# Point mutations in a minibinder against Xylella fastidiosa Xfasm12_1748

The target was the UPF0102 protein Xfasm12_1748 from Xylella fastidiosa.

Target sequence: MLNRRDCGAAVEVAARRHLERAGLRWLASNVCFRGGELDLVMYDVMSVVFVEVRYRQQESHGSAAQSVDRRKRRKLVMAAQLFLQRHPFLAQVPCRFDVVEGAGRPLQLHWIRDAFRLDDC

Starting binder sequence: MTFGDRLFARYAPRASPSLRAKLRWYDLKDISLGQLLRVRREAREEDGDEEMAEMAAELIARSKAQMDALLAEIRRDLRREGLAA

Predicted structure:
Amino acid sequence: MLNRRDCGAAVEVAARRHLERAGLRWLASNVCFRGGELDLVMYDVMSVVFVEVRYRQQESHGSAAQSVDRRKRRKLVMAAQLFLQRHPFLAQVPCRFDVVEGAGRPLQLHWIRDAFRLDDC
Amino acid sequence: MTFGDRLFARYAPRASPSLRAKLRWYDLKDISLGQLLRVRREAREEDGDEEMAEMAAELIARSKAQMDALLAEIRRDLRREGLAA
Repeated sequence: MLNRRDCGAAVEVAARRHLERAGLRWLASNVCFRGGELDLVMYDVMSVVFVEVRYRQQESHGSAAQSVDRRKRRKLVMAAQLFLQRHPFLAQVPCRFDVVEGAGRPLQLHWIRDAFRLDDC
Repeated sequence: MTFGDRLFARYAPRASPSLRAKLRWYDLKDISLGQLLRVRREAREEDGDEEMAEMAAELIARSKAQMDALLAEIRRDLRREGLAA
């Protein structure tokens, strides 16, 4: 599949702006390490919020799709743990994972708060 | 319930603000350790991803060392505050 970096970057910028308008403070974007990445890291009233940003996709594909979702979740958990190790003060507060989905033209955003917790995996 | 959760529940109501913060921090670390253990197991069993399993093992070892040190601090503070038996 060809790279759609420009579309994805626009959705991430829009997602960040959307979350900032809701009162969250930006901490980091596109944090990469071996085996995983974090799209956005935000701060919300004594909580670290790891935000996955995605452009609308079909979700339900049976058990095979569910297995891929589990692998993605493991990568996100690893990324979050590595981030917290590098930022000890942030490790002293709870964290959660949110999802922002973008779709359509003009772009519409849907913010799913608390899409999963560290203890859900 | 995790050990960290039980430790917090047992001592936090009577603890100073400083000790209560350490108890909460330990509880958060205990939850994170459980997730790392699950990641390591699943990376091996479902994906055959030994690289991720090895990365998780490194974080597990580091987290256990940090938790041991923090628990030692908590135990000293419990004695200082007259809460330890």

All structures and changes in binding described here were computed, and none was measured experimentally.

Mutant 1. Glu51Trp replaced a glutamate in the binder's third helix that formed a salt bridge with target Arg34. The result was a predicted loss against the starting design. The tryptophan lay against target Arg34 and Gly35, while binder Met55 lost contact with target Arg34 and binder Ala56 with target Met78. The bulky ring may have disturbed its neighbours, and removing the negative charge may also have mattered.

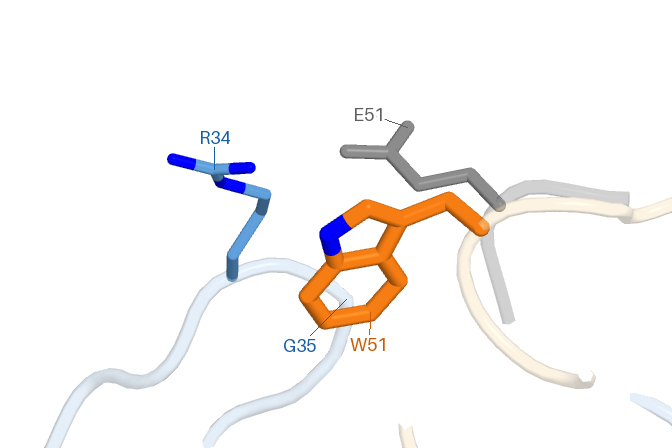
Glu51Trp beside target Arg34 and Gly35, with the old side chain in gray, the new one in orange and target residues in blue. In every panel, a dashed line is a polar contact in that particular model; the description keeps to bonds found in a majority of the models.

Mutant 2. Glu42Gln neutralized a residue in the binder's second helix that made salt bridges with target Arg70 and Arg74 and rested against the latter. This mutant was a far poorer predicted binder, and it could not be placed reliably on the target. Glutamine has nearly the same shape as glutamate, so the missing charge was the likely cause.

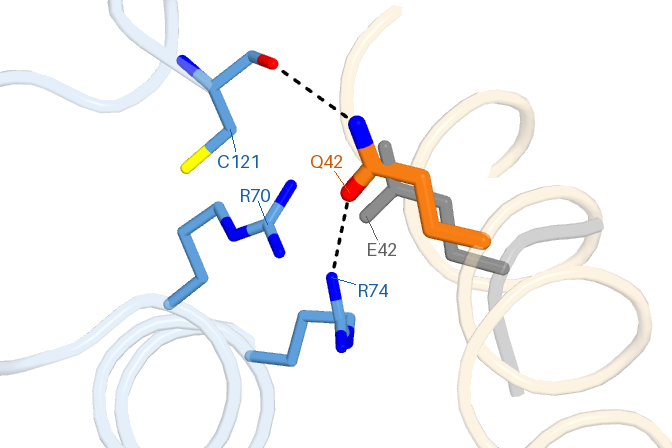
Glu42Gln with target Arg70, Arg74 and Cys121.

Mutant 3. Glu46Asp shortened another binder glutamate paired with target Arg70 and Arg74, one helical turn along. Predicted binding was essentially unchanged, and the mutation was not kept. Aspartate preserved the salt bridges, and binder Gln35 gained a hydrogen bond to target Arg73. The long, flexible arginines could probably adjust to a shorter partner.

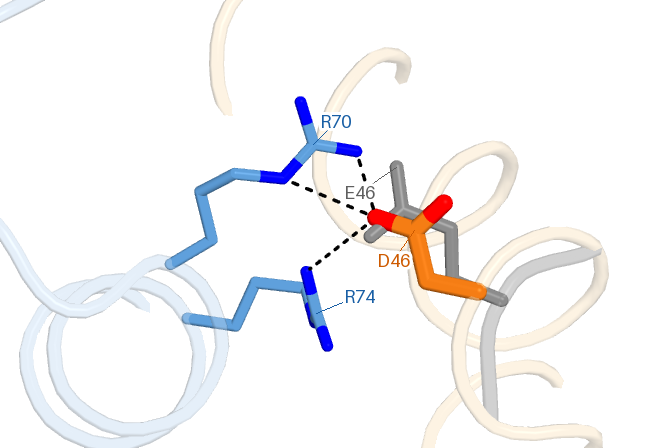
Glu46Asp with target Arg70 and Arg74.

Mutant 4. Val39Asp put an acid in place of a second-helix valine that sat against target Val77 and Met78. A large predicted loss followed, with no dependable model of the complex. Burying a carboxylate against nonpolar side chains strips away its water with little in return, which plausibly explains the result.

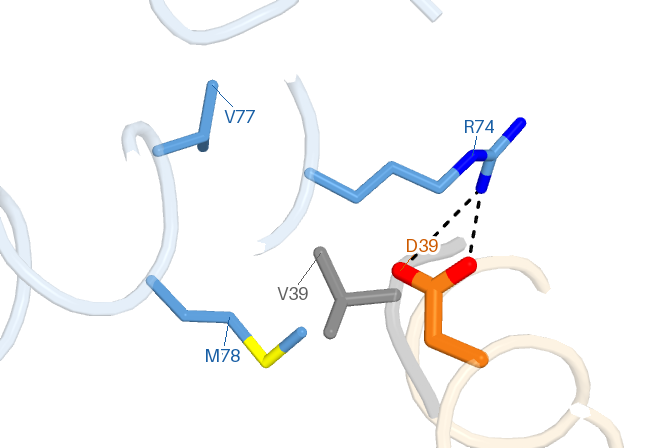
Val39Asp with target Arg74, Val77 and Met78.

Mutant 5. Arg62Thr exchanged a third-helix arginine, which leaned on target Gln85, for a short neutral residue. The prediction hardly moved, so the starting design was retained. Threonine only grazed target Gln85, suggesting that the arginine's contact there was dispensable.

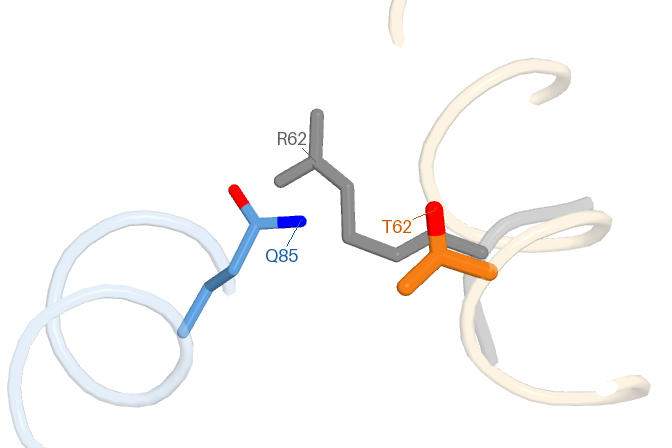
Arg62Thr with target Gln85.

Mutant 6. Trp25Glu replaced a second-helix tryptophan that lay against Gln92, in a target loop. It gave a predicted gain and became the best design so far. The glutamate touched target Ala91 as well as Gln92. A flexible polar side chain may have suited this spot better than a large aromatic ring, although no salt bridge appeared to show a need for the charge itself.

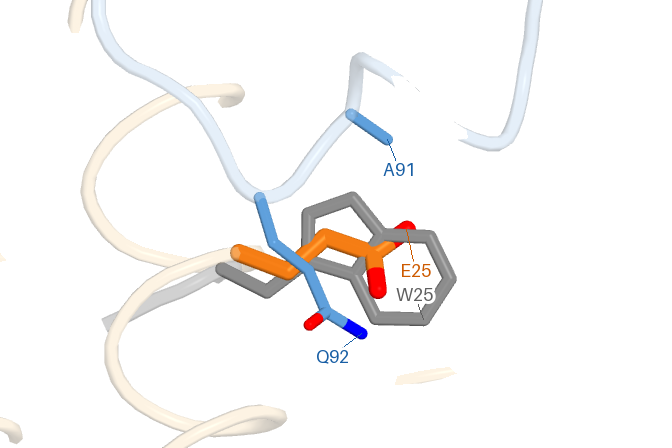
Trp25Glu with target Ala91 and Gln92.

Mutant 7. Val39Lys, made in the design carrying Trp25Glu, altered a valine that now contacted target Arg74, Val77 and Met78. The predicted loss was large, and no trustworthy bound arrangement emerged. Lysine would bring extra length and a positive charge close to target Arg74. Since aspartate also fared badly, the simplest reading is that this site favored a compact, nonpolar residue over either charge.

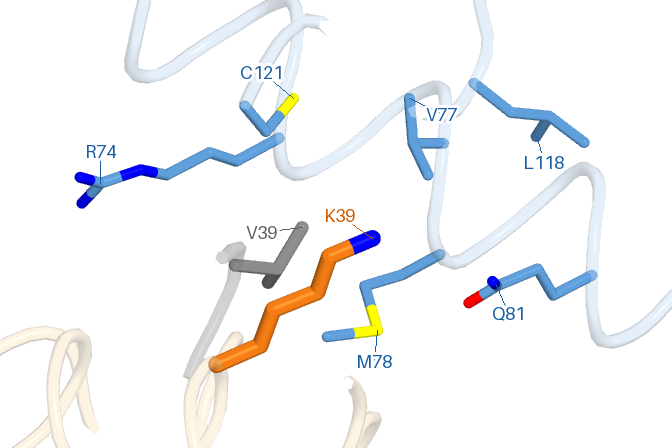
Val39Lys with target Arg74, Val77, Met78, Gln81, Leu118 and Cys121.

Mutant 8. Ser63Ile enlarged a third-helix serine that had no consistent contact with the target. The mutant was a better predicted binder, and Ser63Ile joined Trp25Glu in the best design so far. Isoleucine only brushed target Gln81 and Gln85, while the binder's Ala21 gained contact with target Gln92. These light contacts do not readily explain the gain; a steadier helix or a small shift in the binder's seating is possible.

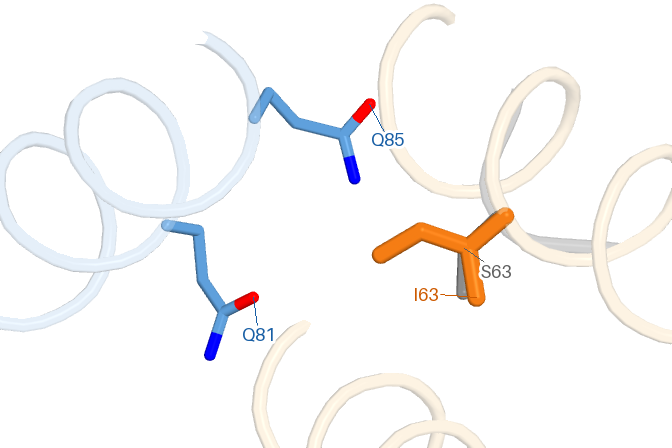
Ser63Ile with target Gln81 and Gln85.

Mutant 9. Arg62Asn changed an arginine that by now made only glancing contact with target Gln85. This produced a predicted loss. Asparagine hydrogen-bonded to target Gln85, which binder Leu59 also reached, but binder Ala21 and Arg24 came away from target Gln92, and binder Glu25 from target Ala91. The new hydrogen bond apparently did not make up for the contacts lost elsewhere.

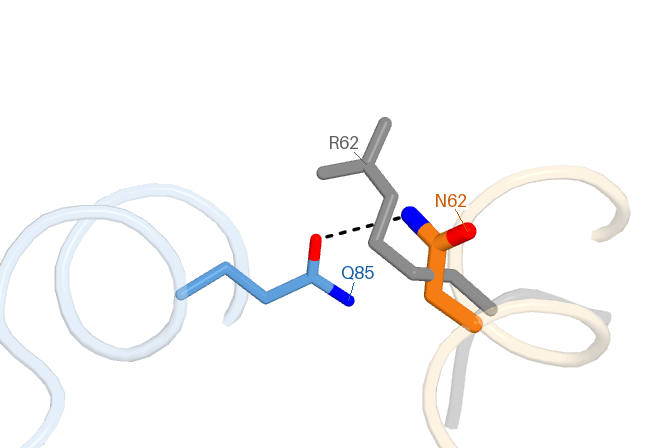
Arg62Asn with target Gln85.

Mutant 10. Asp47Tyr removed a second-helix aspartate that formed a salt bridge with target Arg74. It made a much poorer predicted binder, whose position on the target was uncertain. Losing the charge pair and crowding the site with a ring were both plausible causes, and this mutation alone could not separate them.

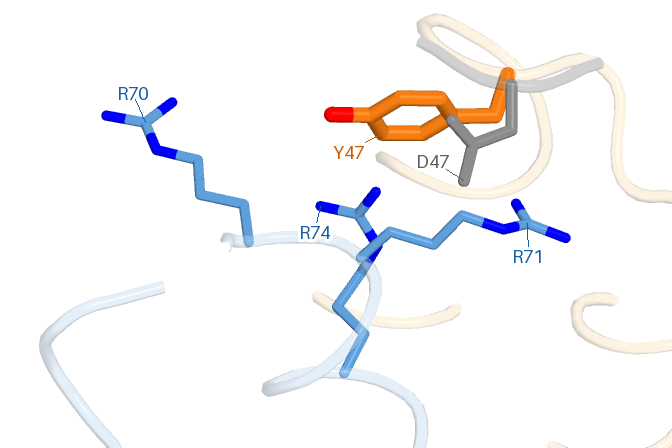
Asp47Tyr with target Arg70, Arg71 and Arg74.

Mutant 11. Glu46Trp placed an aromatic ring where the binder's glutamate paired with target Arg70 and Arg74. There was no appreciable predicted change, and the glutamate stayed. Tryptophan rested on target Arg70, which lost its salt bridge to binder Glu42, and binder Leu59 shifted from target Met78 toward Gln81 and Gln85. Packing against the arginine may have compensated, or these salt bridges may have contributed little. Neighbouring acids with similar contacts need not be equally important.

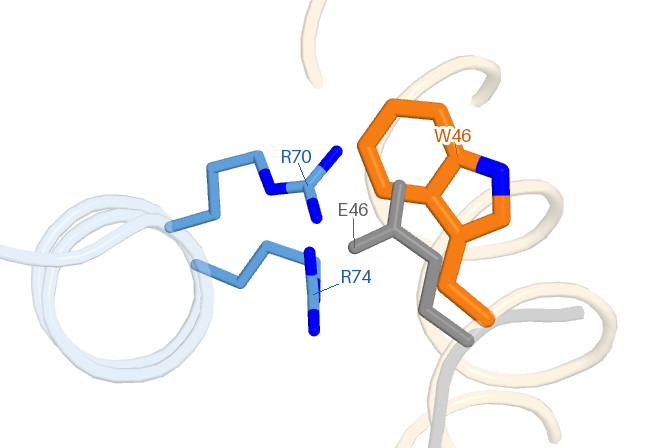
Glu46Trp with target Arg70 and Arg74.

Mutant 12. Ala56Gly removed a third-helix methyl group that just reached target Met78. Predicted binding remained about level, and the mutation was set aside. Glycine was similarly marginal, and target Met78 traded its contact with binder Val39 for one with binder Leu36. Binder Ala21 left target Gln92, and binder Arg38 lost a hydrogen bond to the backbone of target Asp120. The methyl group seemed to contribute little.

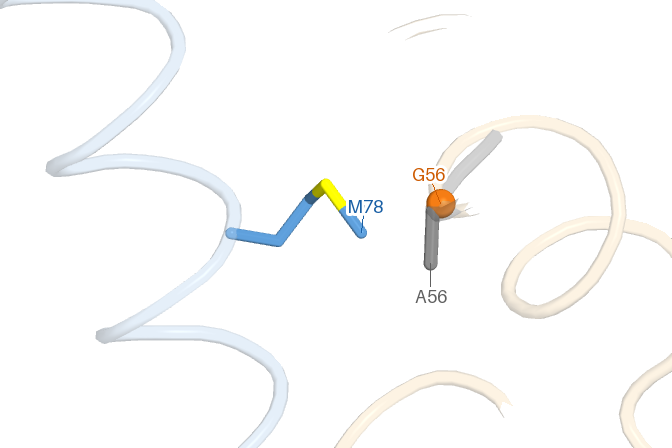
Ala56Gly with target Met78.

Mutant 13. Leu59Phe enlarged a third-helix leucine nestled against target Met78 and Leu82. The outcome was a large predicted loss. Phenylalanine kept those partners and added target Gln81, and binder Arg62 settled against target Gln85. However, binder Gln35 lost its hydrogen bond to target Gln81, and binder Ala21 and Arg24 parted from target Gln92. The rigid ring may have wedged the binder out of its preferred seating, though the contacts alone do not explain so large an effect.

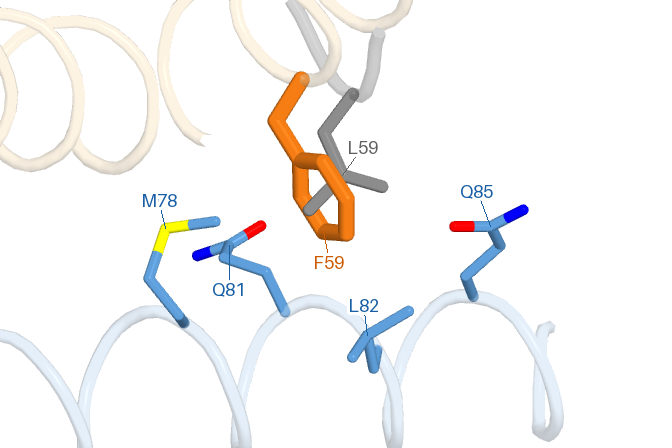
Leu59Phe with target Met78, Gln81, Leu82 and Gln85.

Mutant 14. Ala43Ser added a hydroxyl to a second-helix alanine that lightly touched target Arg74. It brought neither a predicted gain nor a loss and was not carried forward. Serine's contact was equally faint, while binder Leu59 picked up target Gln81 and Gln85. Either small side chain apparently fitted here.

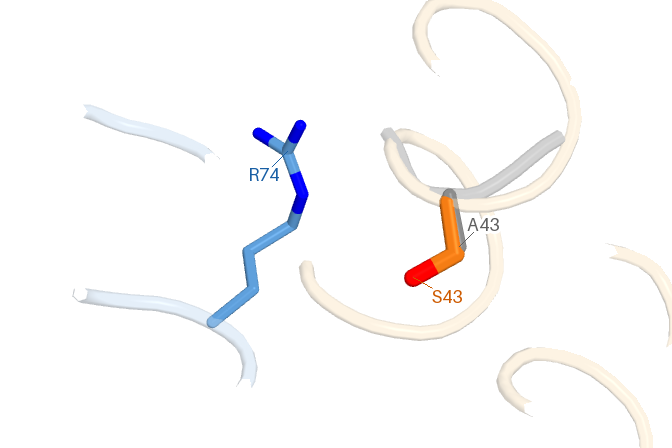
Ala43Ser with target Arg74.

Mutant 15. Arg62Glu reversed the charge of the binder arginine that skimmed target Gln85. This was a far poorer predicted binder. Glutamate also only skimmed that residue, and, as with asparagine, binder Ala21, Arg24 and Glu25 lost contacts around target Ala91 and Gln92. Threonine had been tolerated in the starting design, so a strict need for positive charge seemed unlikely. An acid might have upset the charge balance within the binder, but the local contact offered no explanation.

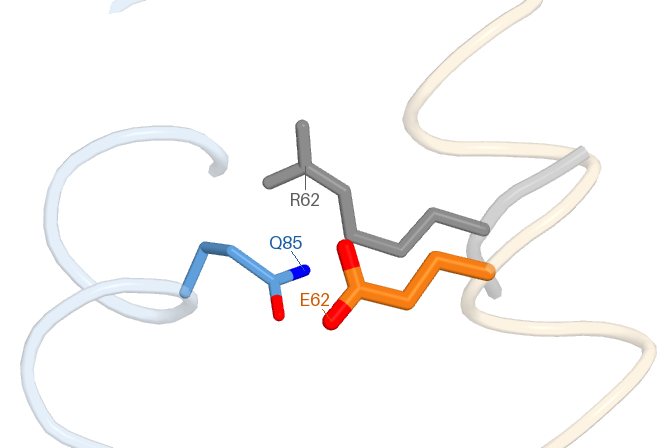
Arg62Glu with target Gln85.

Mutant 16. Ala56Val added bulk to the binder alanine at the fringe of target Met78. The prediction was much the same, so alanine remained. Valine made fuller contact with target Met78, but binder Val39 and Leu59 lost theirs. Binder Leu59 also reached target Gln85, and binder Gln35 gave up its hydrogen bond to target Gln81. Packing seemed to have been redistributed without net benefit.

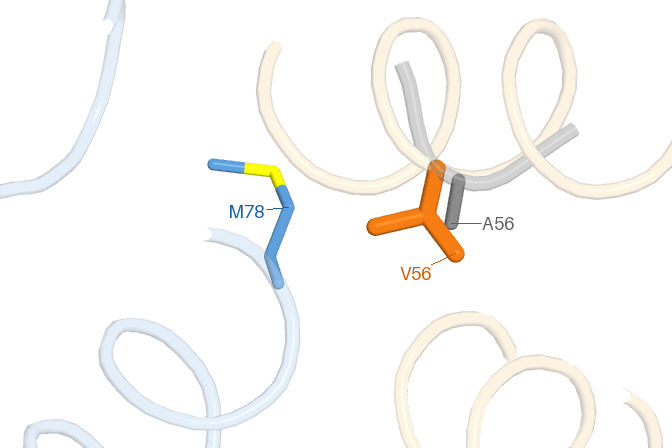
Ala56Val with target Met78.

Mutant 17. Gln35Ala trimmed a second-helix glutamine that hydrogen-bonded to target Gln81 and lay against target Leu118. A predicted gain made this the best design so far, with Trp25Glu and Ser63Ile retained. Alanine still touched target Leu118, and binder Ile31 now joined it, although binder Arg38 lost its hydrogen bond to the backbone of target Asp120. The small, helix-favoring residue probably allowed closer nonpolar packing that outweighed the lost polar contacts.

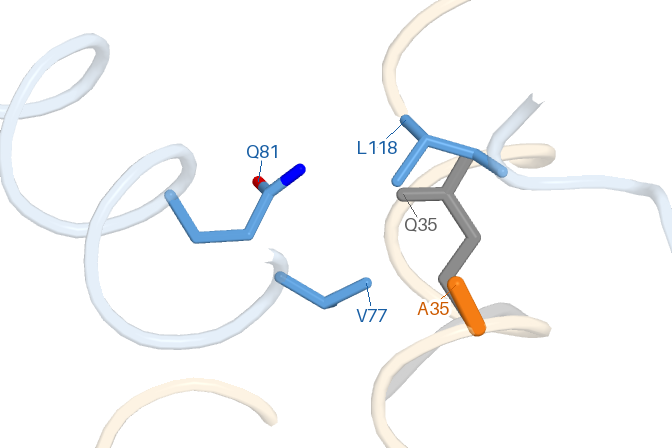
Gln35Ala with target Val77, Gln81 and Leu118.

Mutant 18. Glu51Asp shortened the binder acid that paired with target Arg34. Predicted binding held steady, and the mutation was not adopted. Aspartate scarcely reached the arginine, so a close salt bridge appeared unnecessary. The earlier predicted loss with tryptophan more likely reflected its bulk or the removal of a nearby negative charge.

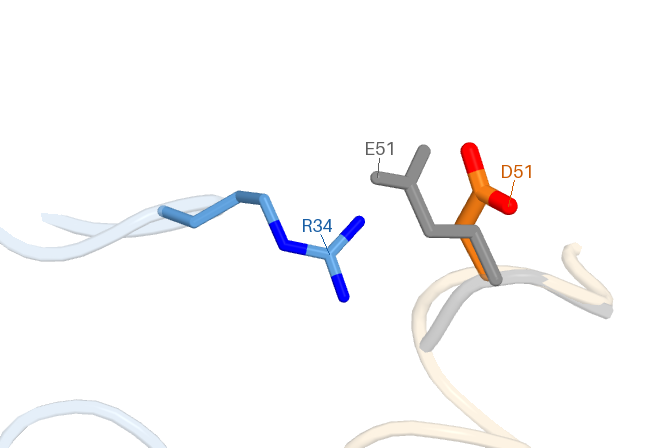
Glu51Asp with target Arg34.

Mutant 19. Ser32Val replaced a second-helix serine that hydrogen-bonded to target Gln81. The mutant suffered a large predicted loss and had no reliable placement on the target. Valine lacks the hydroxyl and branches close to the backbone, so it may have both removed the hydrogen bond and crowded a tight spot.

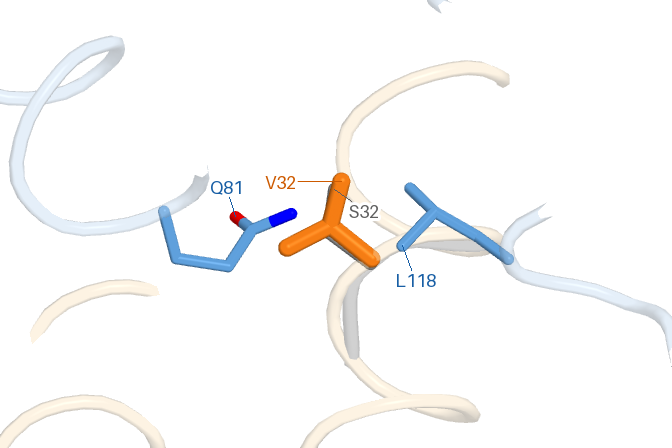
Ser32Val, overlaid on the earlier design's pose, with target Gln81 and Leu118.

The best design overall was mutant 17, carrying Trp25Glu + Ser63Ile + Gln35Ala, a far better predicted binder than the starting design.

Final binder sequence: MTFGDRLFARYAPRASPSLRAKLREYDLKDISLGALLRVRREAREEDGDEEMAEMAAELIARIKAQMDALLAEIRRDLRREGLAA

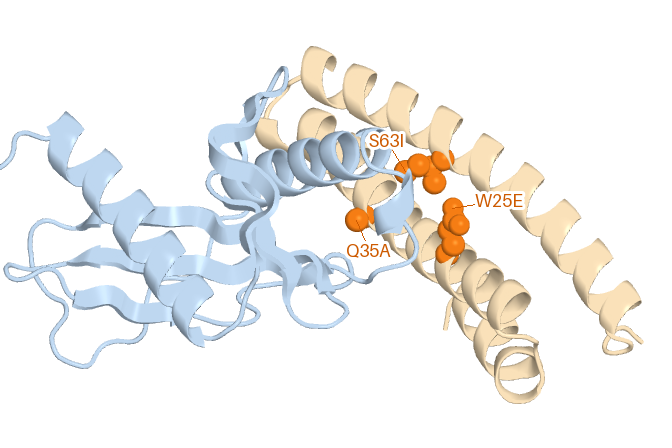
The whole final complex, with the target in pale blue, the binder in pale orange and the side chains changed by Trp25Glu + Ser63Ile + Gln35Ala as orange spheres.

The predictions favored a binder that met the target's arginines with acids and its nonpolar patch with modestly sized hydrophobic residues. Binder Glu42 and Asp47, both paired with target Arg74, appeared to be the most important acids, and either acid served at binder position 51 near target Arg34. Binder Val39 and Leu59 suited the surface formed by target Val77, Met78 and Leu82, with the untested binder Met52 and Met55 packed alongside. Serine, small and able to hydrogen-bond to target Gln81, was preferred at binder position 32.

Around this core, the predictions favored alanine at binder position 35 against target Leu118, glutamate over tryptophan at position 25 near target Ala91, and isoleucine over serine at position 63. Binder positions 43, 46 and 56 tolerated the substitutions tried. The changes to avoid in the binder, by these predictions, were a charge at 39, loss of the acid at 42, aromatic rings at 47, 51 or 59, valine at 32, and asparagine or glutamate at 62.